Antibody substitutions against a Crp-type helix-turn-helix protein

The target is an HTH crp-type domain-containing protein from Gammaproteobacteria, possibly just one domain of it. The binder, an antibody Fv, meets a site made of loops, short strands and parts of helices.

Target sequence: MIALLEDVTFSAIDTRLSKVLLAEESGIITLTHQELATKLGSAREVISRHLKRFEAYGWVSLNRGTVTLLDTEALGKIADKH

Starting Fv: VH: QVQLQQSGAEVKKPGSSVKVSCKASGGNSSKYFISWVRQAPGQGLEWMGGIVPLIGLINYAQKFQGRVTITADESTSTAYMELSSLRSEDTAVYYCAQNIIKREYFEYWGKGTLVTVSS VL: SYVLTQPPSASGTPGQRVAISCSGSNSNIGGHKVHWYQQLPGAAPKLLIYSNNKRPSGVPDRFSGSNSGTSASLAISRLQSEDEADYYCAAGVRPNKGAVFGGGTKVTVL

Structure prediction before any mutation:
């Protein structure tokens, strides 16, 4: 996993998205992709694309109106890069 | 503050199934993972599987894949574990245990349900 | 999959210090937050230590935990008769990974 993180380019949006997700105490974020995009000053399509990458890595689960944290350690490393 | 109330002890014959319930009360959150953990007499703790009721996400330990079914009814705050094709080795105390997802530790435990499988 | 290893037993007399080790199958326990559960005879497990070294409210300060990176440890200082129990280390509970428990350590107070 660490080697895969080192091979993958992450943007400032990934860092900021990870921080927003990790701020939720429960680990289930009940914000839409549009609401997350608004918080991050980005377009919904951009946030959706980044969330789907996180899901492909197994770091989150995406469901109707929710983002569930599956790997807080991986997200924490992304959040700490900035 | 959360209390987990489990259904009562059961005696079962080999080849049958058992369904154990776990009702949560006293909590303020629906954002949790609830797990089933069993303990055979004199043995350690063994995770069987769990469910995130809010979103229906289910995960089973590989050892129990195909024999265990975990469900939840969010309207009654009750989770269920059904174990099929029972064998004498399934004699154990079955606990439910709950964590808030981000906390990653079992903060609350039920008192356990003894299931005895005898021929 | 990931395995946590504990000694099967430990013992001491009242007033002594007992330590229980917990090591991971890949020797990098420091990449995990380790939790400890106490199971008194006839009772359900209860949370004793979380996130390596934190005590929930109501747990006496004679219970302490550490994680050196290669091994985690639970220490019971000033051992008392009521500390006679089984103790389990555990890795973090995750919906996509489940839970992993050590094999348990039976602590006997002589």
């Amino acid at each position: 996993m660490i080697a895969l993180l080192e091979d993958v380019t992450f943007s400032a949006i990934d860092t900021r998205l990870s921080k927003v997700l990790l701020a939720e105490e429960s680990g289930i974020i009940t914000l839409t992709h549009q609401e997350l995009a608004t918080k991050l000053g980005s377009a919904r399509e951009v946030i959706s694309r980044h969330l789907k990458r996180f899901e492909a890595y197994g770091w989150v689960s995406l469901n109707r109106g929710t983002v569930t944290l599956l790997d807080t350690e991986a997200l924490g490393k992304i959040a700490d890069k900035h | 503050q959360v209390q987990l109330q489990q259904s009562g002890a059961e005696v079962k014959k080999p080849g049958s199934s058992v369904k154990v319930s776990c009702k949560a009360s006293g909590g303020n959150s629906s954002k949790y993972f609830i797990s089933w953990v069993r303990q055979a007499p004199g043995q350690g703790l063994e995770w069987m599987g769990g469910i995130v009721p809010l979103i229906g996400l289910i995960n089973y330990a590989q050892k129990f894949q195909g024999r265990v079914t975990i469900t939840a009814d969010e309207s009654t705050s009750t989770a269920y574990m059904e174990l099929s094709s029972l064998r004498s080795e399934d004699t154990a105390v079955y606990y439910c245990a709950q964590n808030i997802i981000k906390r990653e530790y079992f903060e609350y435990w039920g008192k356990g349900t003894l299931v005895t499988v005898s021929s | 999959s990931y395995v946590l290893t504990q000694p099967p037993s430990a013992s001491g007399t009242p007033g002594q210090r007992v330590a229980i080790s917990c090591s991971g199958s890949n020797s990098n326990i420091g990449g995990h937050k380790v939790h400890w559960y106490q199971q008194l005879p006839g009772a359900a497990p209860k949370l004793l230590i979380y996130s390596n070294n934190k005590r929930p409210s109501g747990v006496p300060d004679r219970f302490s935990g550490s994680n050196s990176g290669t091994s985690a440890s639970l220490a019971i200082s000033r051992l008392q008769s009521e500390d006679e129990a089984d103790y389990y280390c555990a890795a973090g509970v995750r919906p996509n990974k489940g839970a992993v428990f050590g094999g348990g350590t039976k602590v006997t107070v002589l």

Every structure and binding outcome here comes from computation, not experiment. H: and L: mark the binder's heavy and light chains, each numbered sequentially, and unprefixed residues belong to the target. Each mutant is made from and compared with the incumbent, the best design so far.

1. L:G31M lengthens a CDR-L1 residue that only grazes Glu73. Would it be worth keeping? Not especially; predicted binding barely changes. Methionine also just brushes Glu73, suggesting that this peripheral position offers little to grip. The starting design remains the incumbent.

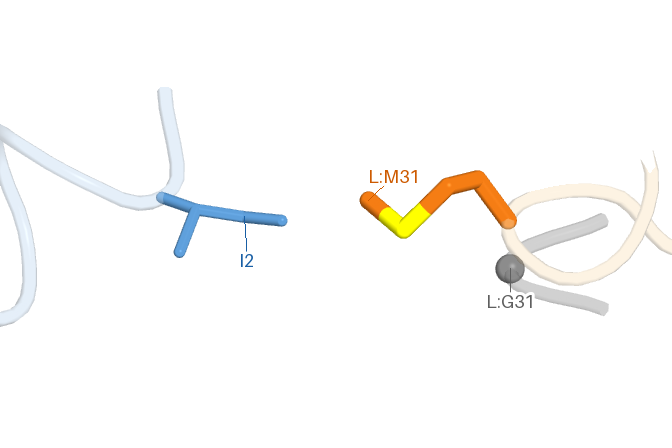
L:G31M near Ile2, with the old side chain gray, the new one orange and target residues blue. Throughout, dashed lines are the polar contacts of just the one model drawn; the discussion ignores those that don't recur across predictions.

2. L:P95N replaces a CDR-L3 proline that rests against Leo70's side of the site. What is the expected outcome? Binding is likely much impaired, and the mutant is dropped. It has no reliable modelled pose. A flexible, polar asparagine probably substitutes poorly for a rigid, nonpolar ring beside leucine.

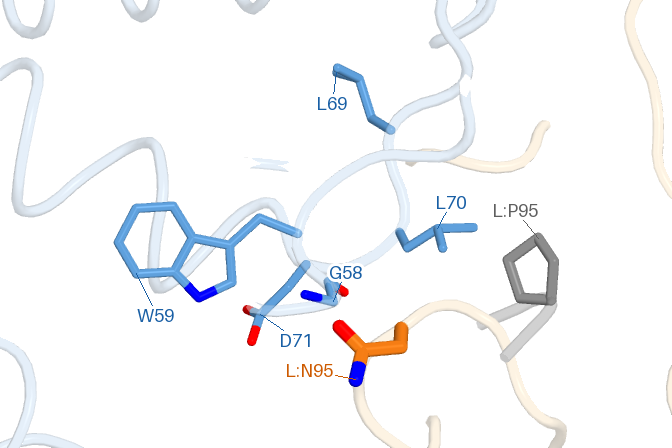
L:P95N with Gly58, Trp59, Leu69, Leu70 and Asp71.

3. H:L57P changes a CDR-H2 leucine in faint contact with Ser61. How would binding shift? It would probably strengthen greatly, making this the new incumbent. Proline has no persistent target contact, but elsewhere H:Ile100 gains Glu25, H:Ile101 trades Ile28 for Leu69, and L:His32 hydrogen-bonds to Glu73. H:Ile101 and H:Lys102 lose backbone hydrogen bonds to Ser26. The benefit seems indirect, perhaps from a stiffer loop reseating the antibody.

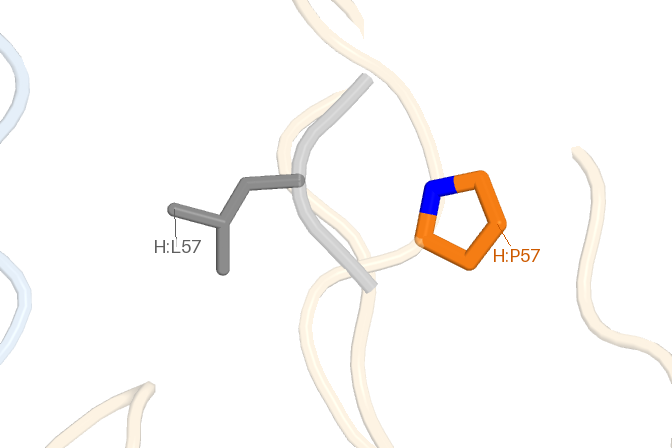
H:L57P, with no target residue close enough to be drawn.

4. H:R103K swaps the CDR-H3 arginine that forms a salt bridge with Glu25. Is it worth adopting? Not particularly; computed binding stays about level, so the incumbent stands. Lysine keeps the charge but makes no lasting contact, while H:Ile100 loses Glu25 and H:Ile55 gains Asn63. This salt bridge appears dispensable.

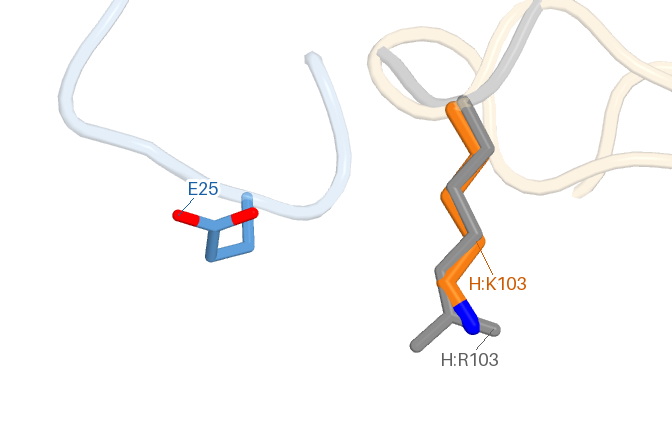
H:R103K with Glu25.

5. L:N96A trims a CDR-L3 asparagine that contacts Leu70 and Asp71 and hydrogen-bonds to Asp71 and the backbones of Gly58 and Leu70. How should it compare with the incumbent? Binding is likely comparable, and the substitution is not kept. Alanine retains the packing and backbone hydrogen bond with Leu70, and H:Ile55 moves from Thr68 to Asn63. The amide's hydrogen bonds apparently add little.

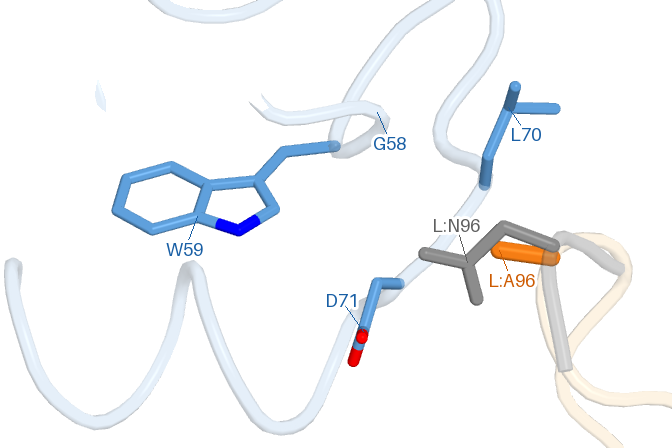
L:N96A with Gly58, Trp59, Leu70 and Asp71.

6. L:P95F puts an aromatic ring in place of the proline lying against Leu70. Which way would binding move? It would likely weaken sharply, so proline stays. No dependable pose emerges. Since phenylalanine is nonpolar too, hydrophobicity alone seems insufficient; proline's compact shape or backbone constraint may be what counts.

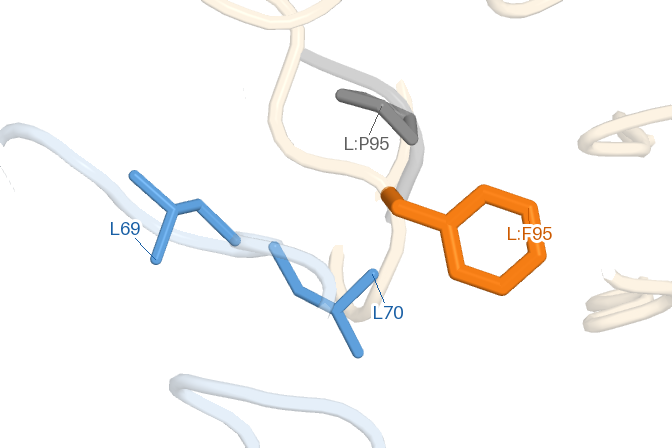
L:P95F with Leu69 and Leu70.

7. H:E104Y replaces the CDR-H3 glutamate that touches and hydrogen-bonds to Thr72. Would this be one to keep? No, predicted binding declines steeply, and the mutant cannot be placed on the target with confidence. Tyrosine may be too bulky beside this helix, though the lost charge could also matter.

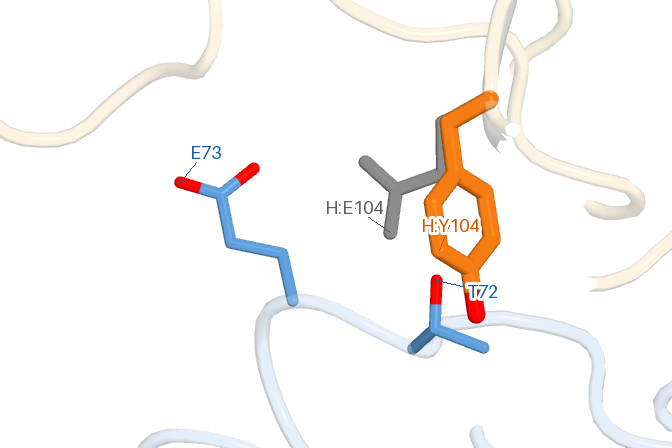
H:E104Y with Thr72 and Glu73.

8. L:P95A puts a small side chain where proline meets Leu70. What is expected of binding? It is likely impaired, and the incumbent holds. Alanine still contacts Leu70 and adds a backbone hydrogen bond to it, while L:Lys97 pairs with Asp71, H:Ile101 regains Ile28 and H:Ile100 loses Glu25. Alanine costs less than asparagine or phenylalanine, suggesting that small size helps but cannot replace proline's rigidity.

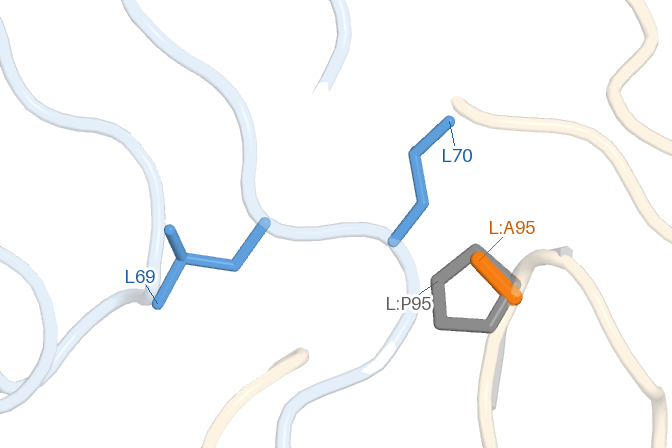
L:P95A with Leu69 and Leu70.

9. H:K31S shortens a CDR-H1 lysine that lightly touches Ser26 and Ile28. How would binding respond? It would likely weaken, so lysine is retained. Serine makes the same faint contacts, and CDR-H3 gains Ile28 and Gly27 while H:Ile100 loses Glu25. These changes do not clearly explain the decline, but positive charge may be useful near the acidic Glu24 and Glu25.

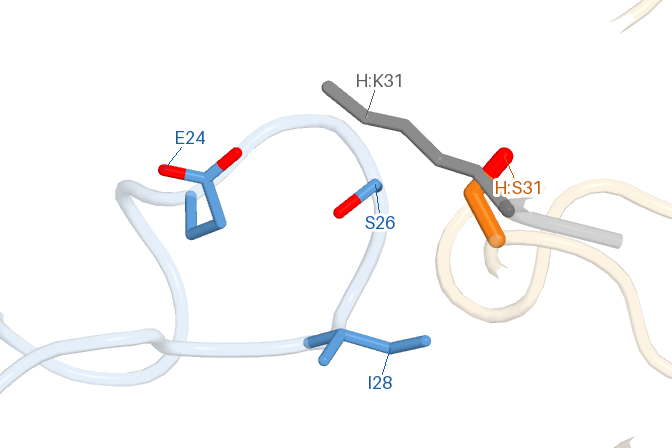
H:K31S with Glu24, Ser26 and Ile28.

10. L:K97G removes a CDR-L3 side chain that only skims Asp71. Should it be adopted? No, predicted binding falls heavily, leaving no trustworthy pose. So slight a contact hardly accounts for this. Glycine may loosen the loop that presents L:Pro95, or the lysine's charge may help near Asp71.

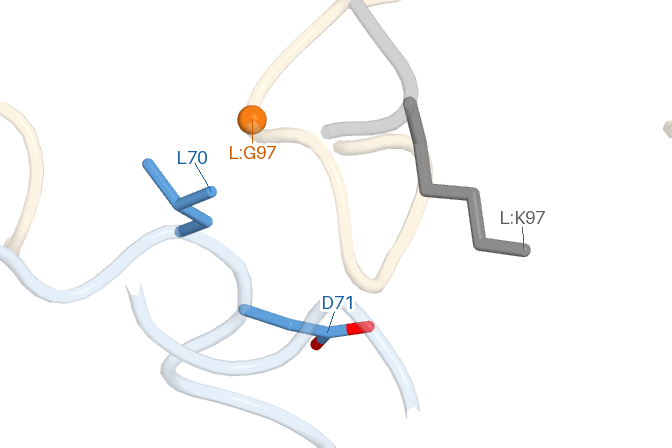
L:K97G with Leu70 and Asp71.

11. H:I55N makes polar a CDR-H2 residue that leans on Thr68. How is it expected to fare? Binding is likely improved, and this mutant becomes the incumbent. Asparagine hydrogen-bonds to the backbone of Arg64, and its own backbone bonds to Thr66. H:Val52 now reaches Ile28, and H:Pro57 meets Ser61 and Thr68. The polar strands and turn seem to suit a short amide, outweighing the loss of CDR-H3 contacts with Leu22, Glu25 and Thr72.

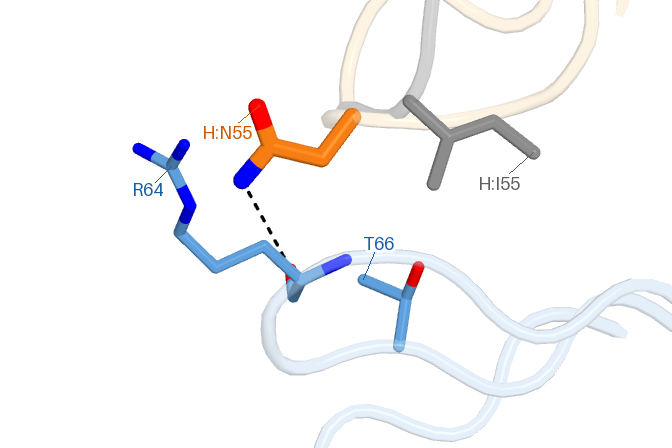
H:I55N with Arg64 and Thr66.

12. H:N55R exchanges that asparagine, bonded to Arg64 and Thr66, for a long cation. What would happen to binding? It would likely weaken greatly, so asparagine stays. Both hydrogen bonds give way to one from the residue's backbone to Asn63, and H:Val52 loses Ile28. Renewed contacts with Leu22, Thr72 and Glu73 do not compensate. Arginine is probably too long for this turn, and Arg64 may repel it.

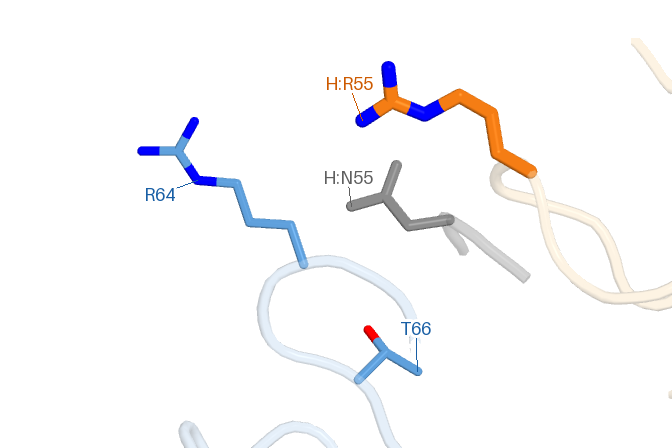
H:N55R with Arg64 and Thr66.

13. H:P57R replaces the proline now sitting against Ser61 and Thr68. Would it earn a place? No, predicted binding declines. Arginine touches and hydrogen-bonds to Ser61 but leaves Thr68. H:Asn55 shifts from Arg64 toward Asn63 and Thr66, H:Val52 loses Ile28, and L:Arg94 loses its salt bridge to Asp71. With leucine also inferior here, proline's hold on the loop seems more valuable than reach.

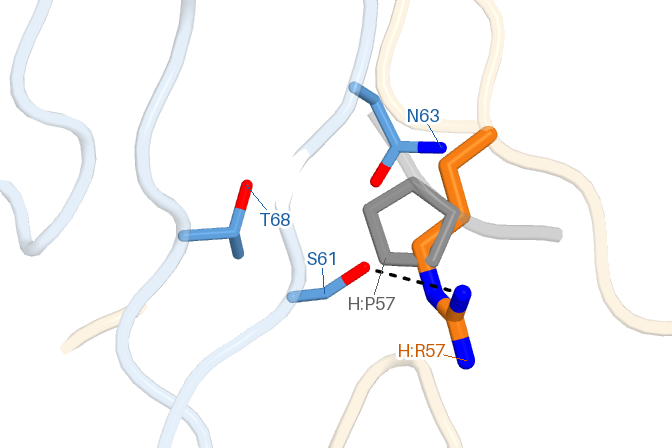
H:P57R with Ser61, Asn63 and Thr68.

14. H:K31Y changes a lysine that, in this incumbent, forms a salt bridge with Glu24 and lies against Ser26 and Ile28. What outcome is expected? Binding is likely much impaired, and the mutant is set aside. Tyrosine keeps the packing but not the salt bridge, although H:Glu104 regains its hydrogen bond to Thr72. Serine and tyrosine both remove the positive charge, a plausible shared cause.

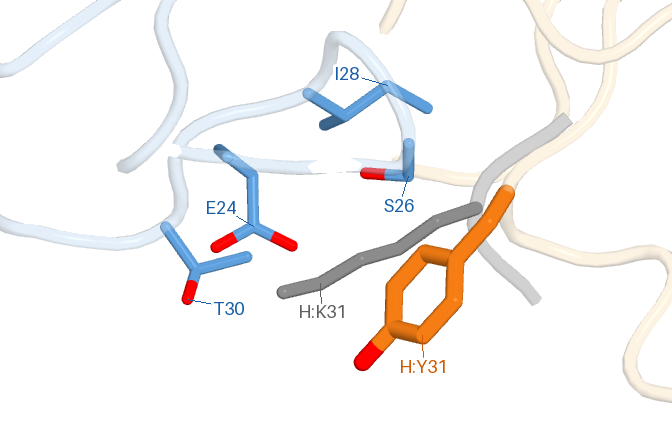
H:K31Y with Glu24, Ser26, Ile28 and Thr30.

15. L:N96D gives a negative charge to the asparagine, which now contacts only Leu70. How would binding shift? It would probably strengthen, and the substitution is carried forward. Aspartate stays against Leu70, while L:Arg94 gains a hydrogen bond to the Leu70 backbone and packs against Asp71. Since alanine made little difference earlier, the charge may help indirectly by positioning the nearby arginine.

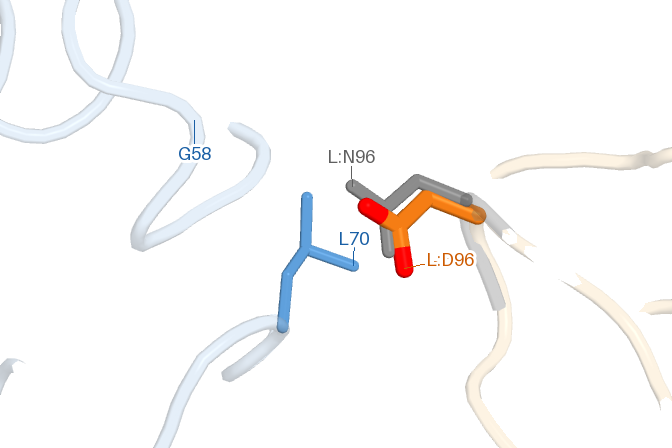
L:N96D with Gly58 and Leu70.

The best design overall carries H:I55N/H:L57P/L:N96D. It has a confidently modelled interface and is predicted to bind far better than the start.

Final Fv: VH: QVQLQQSGAEVKKPGSSVKVSCKASGGNSSKYFISWVRQAPGQGLEWMGGIVPLNGPINYAQKFQGRVTITADESTSTAYMELSSLRSEDTAVYYCAQNIIKREYFEYWGKGTLVTVSS VL: SYVLTQPPSASGTPGQRVAISCSGSNSNIGGHKVHWYQQLPGAAPKLLIYSNNKRPSGVPDRFSGSNSGTSASLAISRLQSEDEADYYCAAGVRPDKGAVFGGGTKVTVL

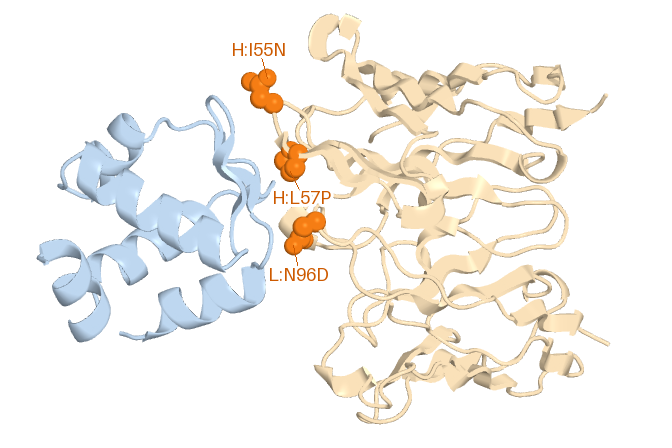
The final complex, with the target pale blue, the binder pale orange and side chains that differ from the start as orange spheres.

The predictions favor a binder that holds three neighboring patches. On the loop from Glu24 to Ile28, they favor a positive side chain at H:31 over serine or tyrosine. H:Val52, H:Pro53 and H:Ile101 supply nonpolar cover for Ile28, while H:Ile101 and H:Lys102 hydrogen-bond to the backbones of Ser26 and Leu22. H:103 tolerates lysine as well as arginine.

Along Ser61 to Thr68, the predictions favor a short amide at H:55 to meet the Arg64 backbone and a rigid proline at H:57, with arginine avoided at both. Around Leu70 and Asp71, they favor proline at L:95, aspartate at L:96 and lysine over glycine at L:97, with L:Arg94 supplying a salt bridge to Asp71. Aromatic bulk is disfavored at H:31, H:104 and L:95. Overall, compact side chains that appear to shape the loops do better in the models than larger ones reaching for extra contact.